Minibinder variants against a bacterial DUF5615 domain-containing protein

Target sequence: MRIQLYIDEDAMAKILVKGLRARGIDVVTVFEEDMTGCADEEQLEYATNQKRTLYTFNVGDFCRIHKEYLTIGKFHAGIVVVNRTRYSVGDQIKRLSELIHKKSAEEMNNNLLFL

Starting binder sequence: QSVRELLTPFYKQMASQVAAMQARGGLSEEDLDLIDAVQDLQADLVIMLTGSTAVRDARRAARRARRQ

This is the structural model for those sequences.
Amino acid sequence: MRIQLYIDEDAMAKILVKGLRARGIDVVTVFEEDMTGCADEEQLEYATNQKRTLYTFNVGDFCRIHKEYLTIGKFHAGIVVVNRTRYSVGDQIKRLSELIHKKSAEEMNNNLLFL
Amino acid sequence: QSVRELLTPFYKQMASQVAAMQARGGLSEEDLDLIDAVQDLQADLVIMLTGSTAVRDARRAARRARRQ
């Protein structure tokens, strides 16, 4: 399966979402799924139930959550983290496109990647 | 897959990202806070993987010295 994205509230810039969709990438946002304001673990569980990779700027919290999940053997469908100031929107589109061409959705299971 | 086999690549990825940020330079306060948080997680992983608190203890000591 190709990677499908679930984009967290802080990362869901309209230009990013539009650019990814224009490239045929399946993307939903926290806002569109009516999940704004929910806890980080709830966001990850929601994305996991939809078989979507979570894309987030919240590097520290999701690294901690990922460590906890691995320790207790809890499943998730994958996390991609990026520092909010690291890449332009254009660079994010390029790097996400490269990731999706390189890895399957199944390869993201229980995995956290830095963009 | 054992917890060790899953945690080791994660540790290495975090270490690589911190090293790349530090090598690039021009780090904002937000970047420094992120590095600090990631390195605390790495110290926790070292305890989990080896039983040693040495990295955590060294980090705490370094913070104390900076506050003086």
């Amino acid at each position: 399966m190709r990677i499908q994205l679930y984009i967290d509230e802080d990362a869901m810039a309209k230009i990013l979402v539009k650019g990814l969709r224009a490239r045929g990438i399946d993307v939903v946002t926290v806002f569109e799924e009516d999940m704004t304001g929910c806890a980080d673990e709830e966001q990850l569980e929601y994305a996991t139930n939809q078989k979507r990779t979570l894309y987030t700027f919240n590097v520290g919290d999701f690294c901690r959550i990922h460590k906890e999940y691995l320790t207790i053997g809890k499943f998730h469908a994958g996390i991609v983290v990026v520092n909010r100031t690291r890449y332009s929107v254009g660079d994010q589109i390029k790097r996400l496109s490269e990731l999706i061409h390189k890895k399957s959705a199944e390869e993201m299971n229980n995995n956290l990647l830095f963009l | 897959q054992s917890v060790r086999e899953l945690l080791t690549p994660f540790y290495k990825q975090m270490a690589s990202q911190v090293a790349a940020m530090q090598a690039r330079g021009g780090l904002s306060e937000e970047d420094l806070d992120l590095i600090d948080a990631v390195q605390d997680l790495q110290a926790d992983l070292v305890i989990m993987l080896t039983g040693s608190t040495a990295v955590r203890d060294a980090r705490r000591a370094a913070r104390r010295a900076r506050r003086q």

Structures and binding changes here are computed rather than measured, with each outcome reflecting how a model rates the predicted interface.

How does L6V/F10D/L45M compare with the starting binder, the first template? It scores far below it. In the template, L6 rests on target L70, L45 on target K67, and the F10 ring among target C63, H66, K67 and L112. Putting a small, charged aspartate in the ring's place is plausibly costly, though the three replacements cannot be judged separately.

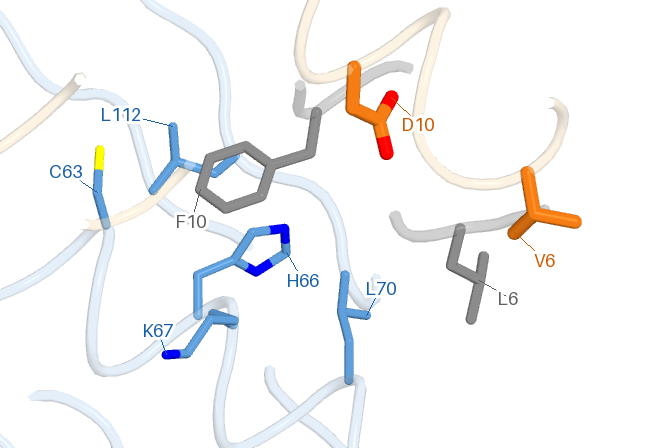
Binder F10D and L6V beside target C63, H66, K67, L70 and L112, with old side chains gray, new ones orange and target residues blue. Throughout, dashed lines are the polar contacts of just the one model drawn; the description keeps to bonds found in a majority of the models.

What happens with F10I/Q17L/E30W? This variant also underperforms badly in silico. It gives up the F10 ring, alters a side chain lying against target F114, and removes the acid that pairs with target R84. No reliable complex is predicted, so the share of each is unknown.

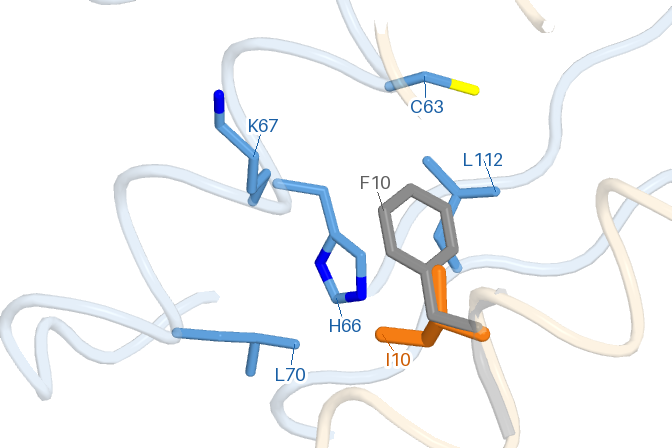
Binder F10I with target C63, H66, K67, L70 and L112.

How does L7Q fare alone? It scores far below the template. L7, in the binder's first helix, meets target L70, and polar glutamine is probably a poor substitute in this contact between leucines.

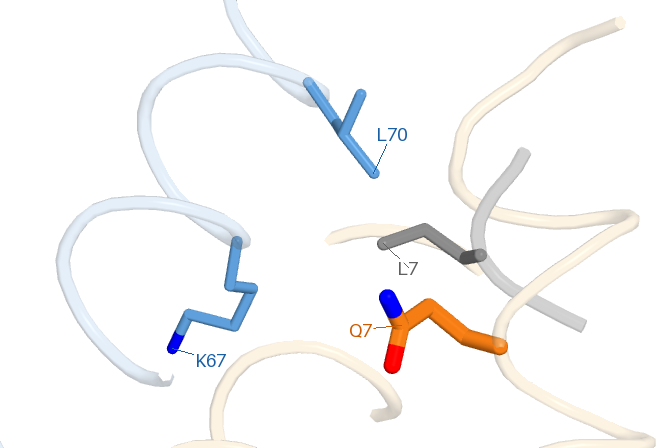
Binder L7Q near target K67 and L70.

What does L34H/D44W/M48E do? It underperforms by a wide margin. These second-helix replacements remove the D44 salt bridge to target K67 and put polar groups where L34 touches target V59 and N83 and M48 touches target K67 and T71. Any of them could contribute.

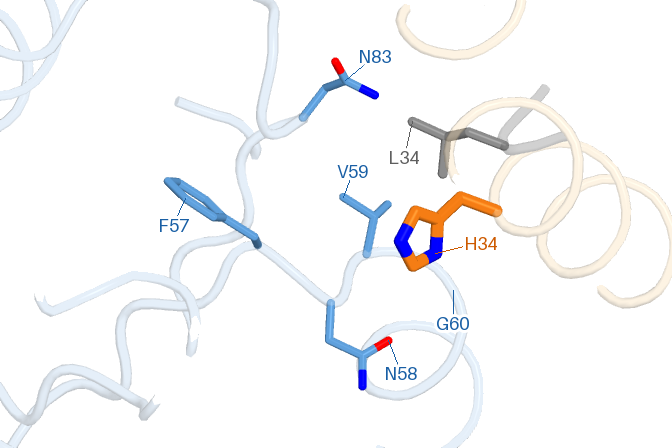
Binder L34H with target F57, V59, G60 and N83.

Where does Q13L rank? It scores well below the template, a large drop. Q13 hydrogen bonds to the backbone of target L112 and F114 while lying against L113 and F114 of that strand. Leucine cannot make those bonds and apparently offers nothing to compensate.

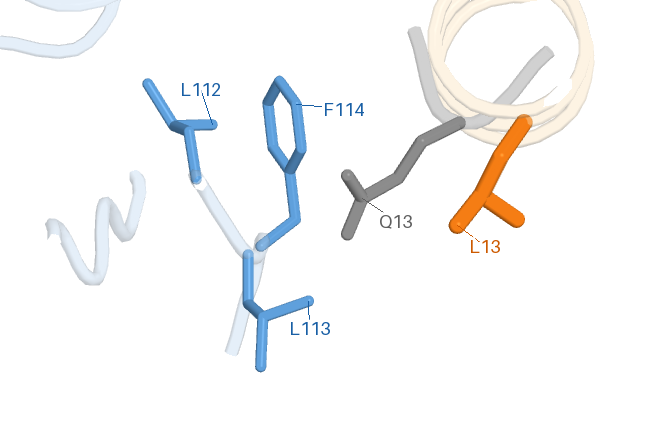
Binder Q13L beside target L112, L113 and F114.

What about Q13I? It outperforms the template and takes its place. Isoleucine also lacks the hydrogen bonds but stays against target F114. Elsewhere, binder L34 gains contact with target F114, and binder A37 and D40 with target R64, while binder L41 and L45 lose some packing. The branching of isoleucine may suit this arrangement, though the contacts do not explain why leucine differs so much.

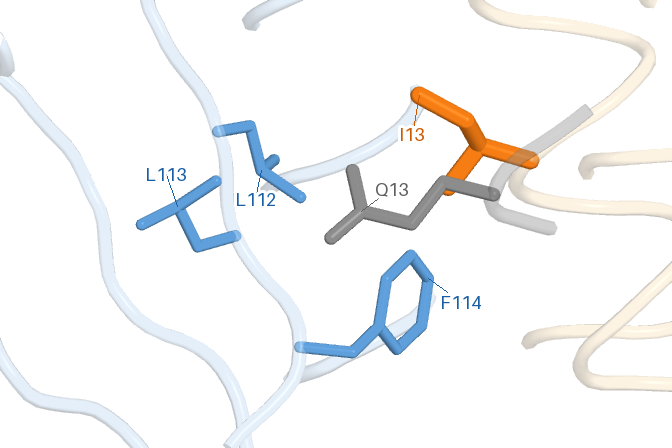
Binder Q13I beside target L112, L113 and F114.

With I13 carried forward, how does L41P perform? It scores far below the template. L41 touches target K67 from within the second helix. Proline lacks the backbone hydrogen bond donor that a helix uses, so it may distort the helix as well as lose that contact.

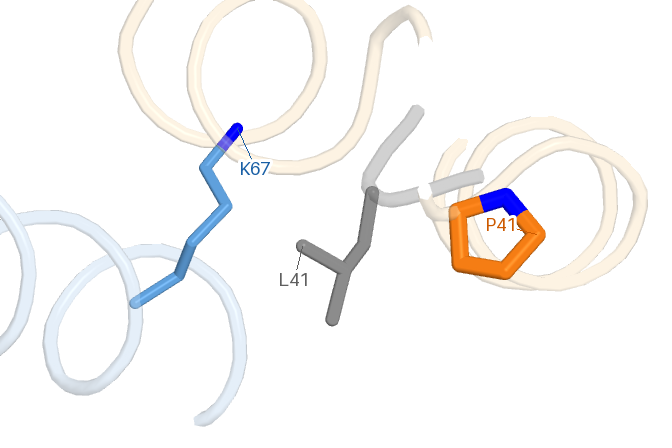
Binder L41P near target K67.

What is the effect of D36Q? The variant underperforms heavily. In this template D36 forms a salt bridge with target R64. Glutamine is polar but neutral, which suggests that the charge matters in this arrangement.

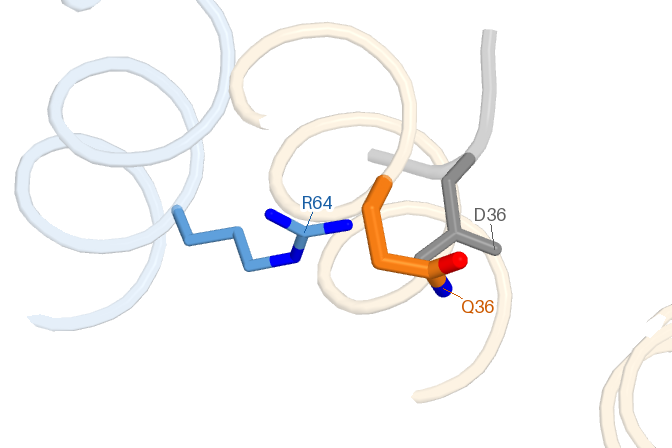
Binder D36Q near target R64.

How does F10L compare? It scores far below the template. Leucine remains hydrophobic, but probably cannot span target C63, H66, K67 and L112 as the broad ring does. This lone replacement points to a need for size and shape at position 10.

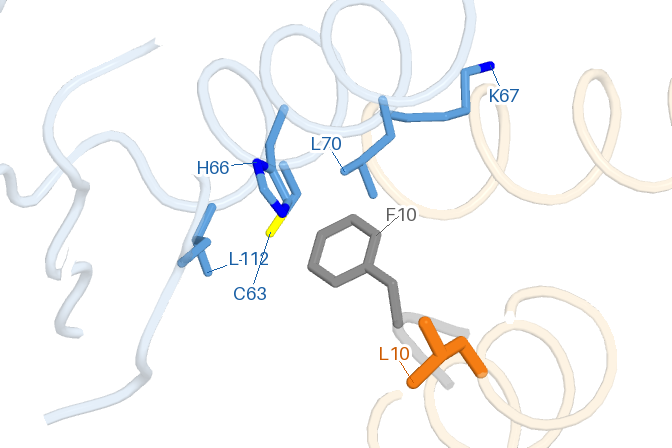
Binder F10L with target C63, H66, K67, L70 and L112.

What comes of E30Q/A37K/R63L? It greatly underperforms in silico. Removing binder R63 should ease repulsion from target R64, but lysine at 37 places another positive charge beside that arginine. E30Q also gives up the salt bridge to target R84, so two unfavorable charge changes may outweigh one helpful one.

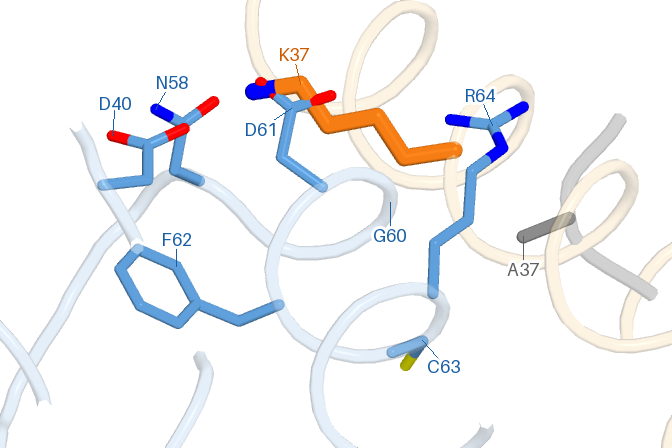
Binder A37K with target residues including G60, D61, C63 and R64.

How does L34E fare? It scores above the template and is carried forward. L34 touches target V59 and F114, whereas glutamate keeps the V59 contact and hydrogen bonds to target N83. The binder shifts, and its L41 regains target C63 and R64 and its L45 regains target K67, while its A37 and D40 let go of R64. The site seems to suit a carbon stem with a polar tip.

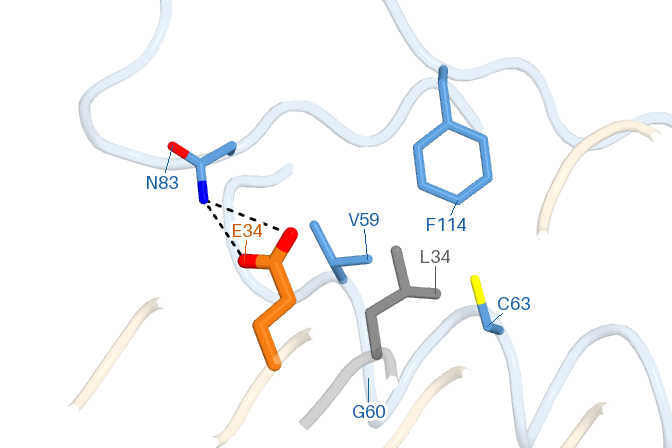
Binder L34E with target V59, G60, C63, N83 and F114.

On a template holding I13 and E34, what does I13V/Q17E/L41F do? It scores far lower. Both I13 and Q17 lie against target F114, and the variant shortens one and charges the other. Phenylalanine may also crowd the space that L41 fills among target C63, R64 and K67.

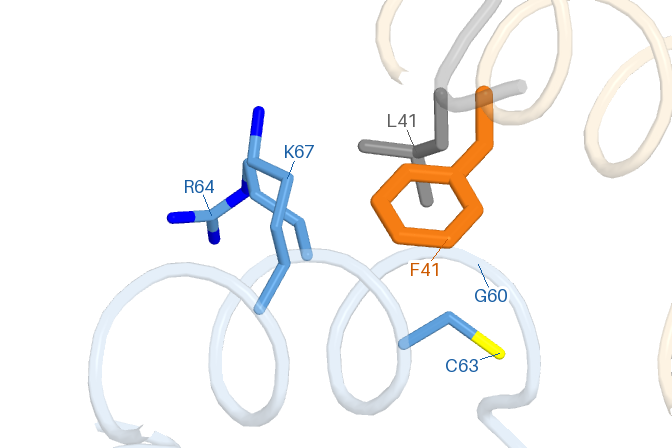
Binder L41F with target G60, C63, R64 and K67.

Where does D31W/L41Y/M48Y land? It underperforms the template severely. D31 hydrogen bonds to target N83, L41 sits against the target helix, and M48 touches target T71. Three aromatic replacements may be too bulky for these sites, although none is tested alone.

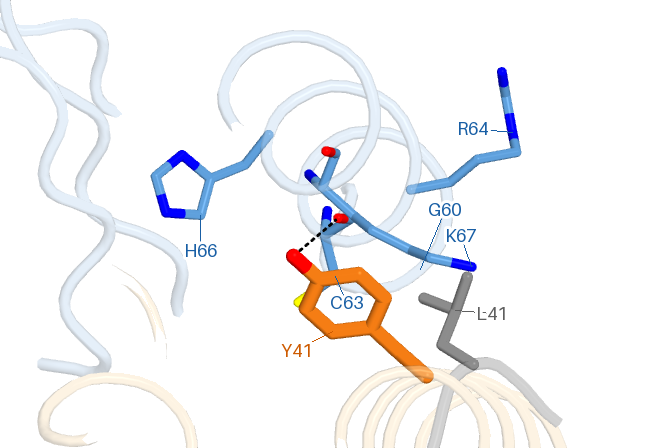
Binder L41Y with target G60, C63, R64, H66 and K67.

What happens with L32Q? It scores about level with the template and is not kept. Neither side chain at 32 makes a lasting contact with the target, which probably explains the tolerance. Elsewhere, binder E30 and V38 gain packing on target T85 and F114 respectively, while binder D44 loses its salt bridge.

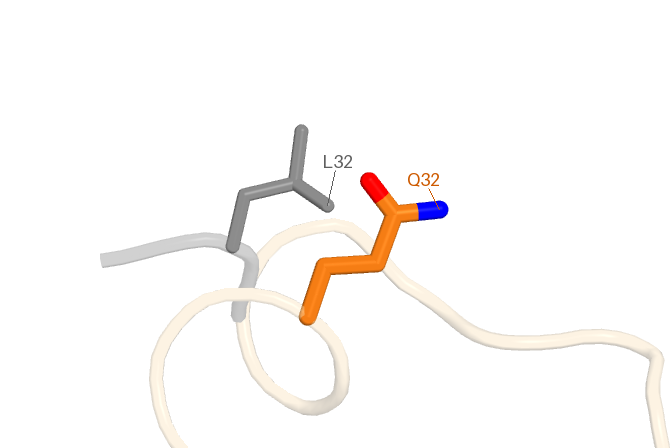
Binder L32Q, with no target residue drawn.

How does M14L/D44Y/M48Q perform? It scores far below the template, and the binder is modelled in a different placement. Tyrosine at 44 leans on target K67 and L70 in place of the K67 salt bridge. The methionines' contacts with target F114 and T71 disappear, as neither L14 nor Q48 stays against the target. The new packing apparently cannot offset these losses.

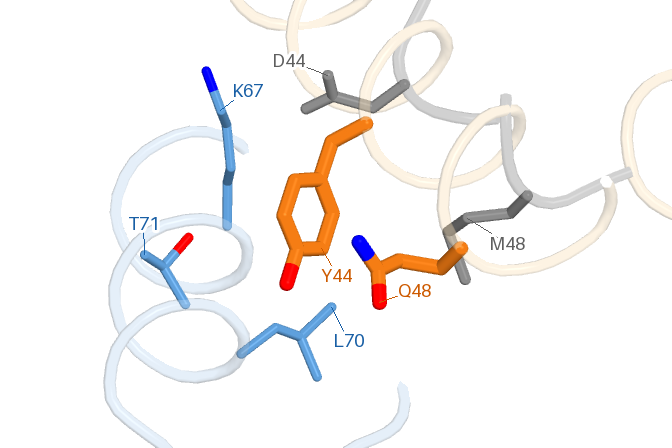
Binder D44Y and M48Q with target K67, L70 and T71.

What is the result of L7P/Q17M/L41V? The variant underperforms by a large margin. Proline may disturb the first helix where L7 meets target L70, and valine shortens the reach of position 41. The effect of methionine beside target F114 cannot be separated from these.

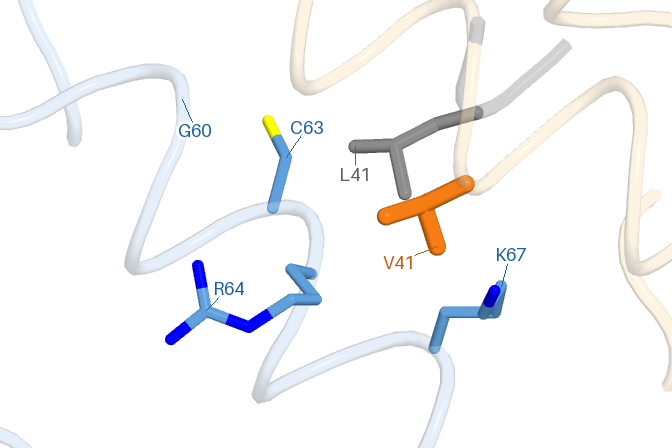
Binder L41V with target G60, C63, R64 and K67.

And L41V by itself? It too scores far below the template. Leucine reaches target C63, R64 and K67, whereas valine holds no consistent contact and the binder shifts. Hydrophobicity without enough length seems insufficient here.

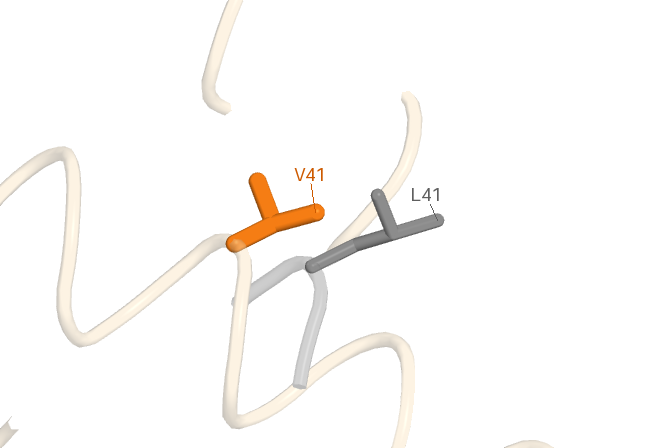
A close-up of binder L41V.

How does V3M/R24N/E30D compare? It underperforms sharply in silico. V3 rests on target T71, where methionine may be too long. Binder R24 only grazes target N83, T85 and R86, and E30 only brushes target R84, so the contacts give no clear reason for so large a drop.

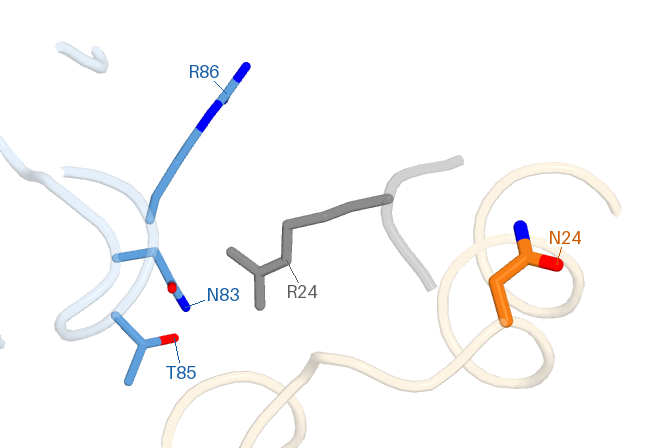
Binder R24N near target N83, T85 and R86.

What does I13Q/Q17Y/L45I do? It scores above the template and replaces it. Glutamine at 13 restores a hydrogen bond to the backbone of target L112 and still touches target F114. Where Q17 meets only F114, tyrosine spans target V59, N83 and F114. I45 keeps the contact with target K67, and binder M21 now reaches target N83. The broader ring and the hydrogen bond may both help, but neither is isolated.

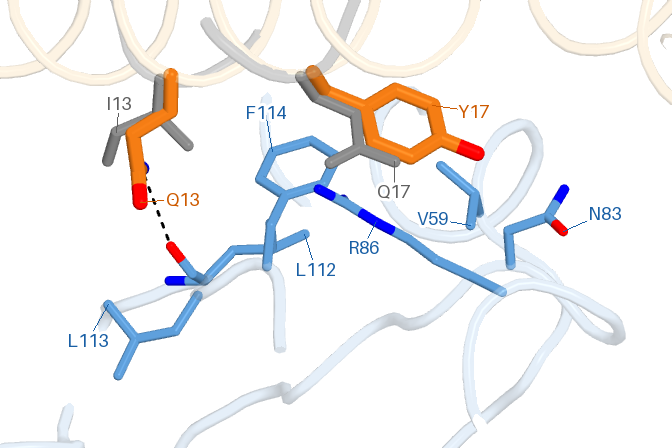
Binder Q17Y and I13Q with target V59, N83, R86, L112, L113 and F114.

This last variant is the best overall and scores far above the starting binder. With position 13 back to glutamine, it differs from the start by Q17Y/L34E/L45I, and its interface is predicted with confidence.

Final binder sequence: QSVRELLTPFYKQMASYVAAMQARGGLSEEDLDEIDAVQDLQADIVIMLTGSTAVRDARRAARRARRQ

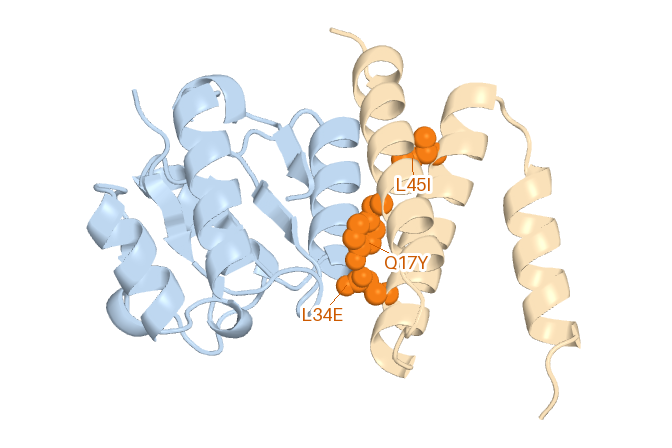
The final complex, with the target pale blue, the binder pale orange and side chains that differ from the start as orange spheres.

Against the target helix from C63 to T71, the predictions favor well-fitted hydrophobic side chains on the binder. Single replacements give the clearest support for phenylalanine at 10, leucine at 7 and leucine at 41. Binder V3, L6, I45 and M48 extend this surface, and D44 offers a negative charge to target K67.

Around target V59, N83 and the L112 to F114 strand, the predictions favor packing mixed with hydrogen bonds. The best design uses binder M14 and Y17 to cover target F114, D31 and E34 to bond to target N83, and E30 to pair with target R84. Binder position 13 accepts glutamine or isoleucine, depending on context, while leucine scores poorly.

The predictions disfavor shrinking binder positions 10 or 41, making position 7 polar, and neutralizing D36 when it pairs with target R64. Proline in the contacting helices also scores poorly, as do aromatic residues at 41 and lysine at 37, though those last two are seen only alongside other replacements.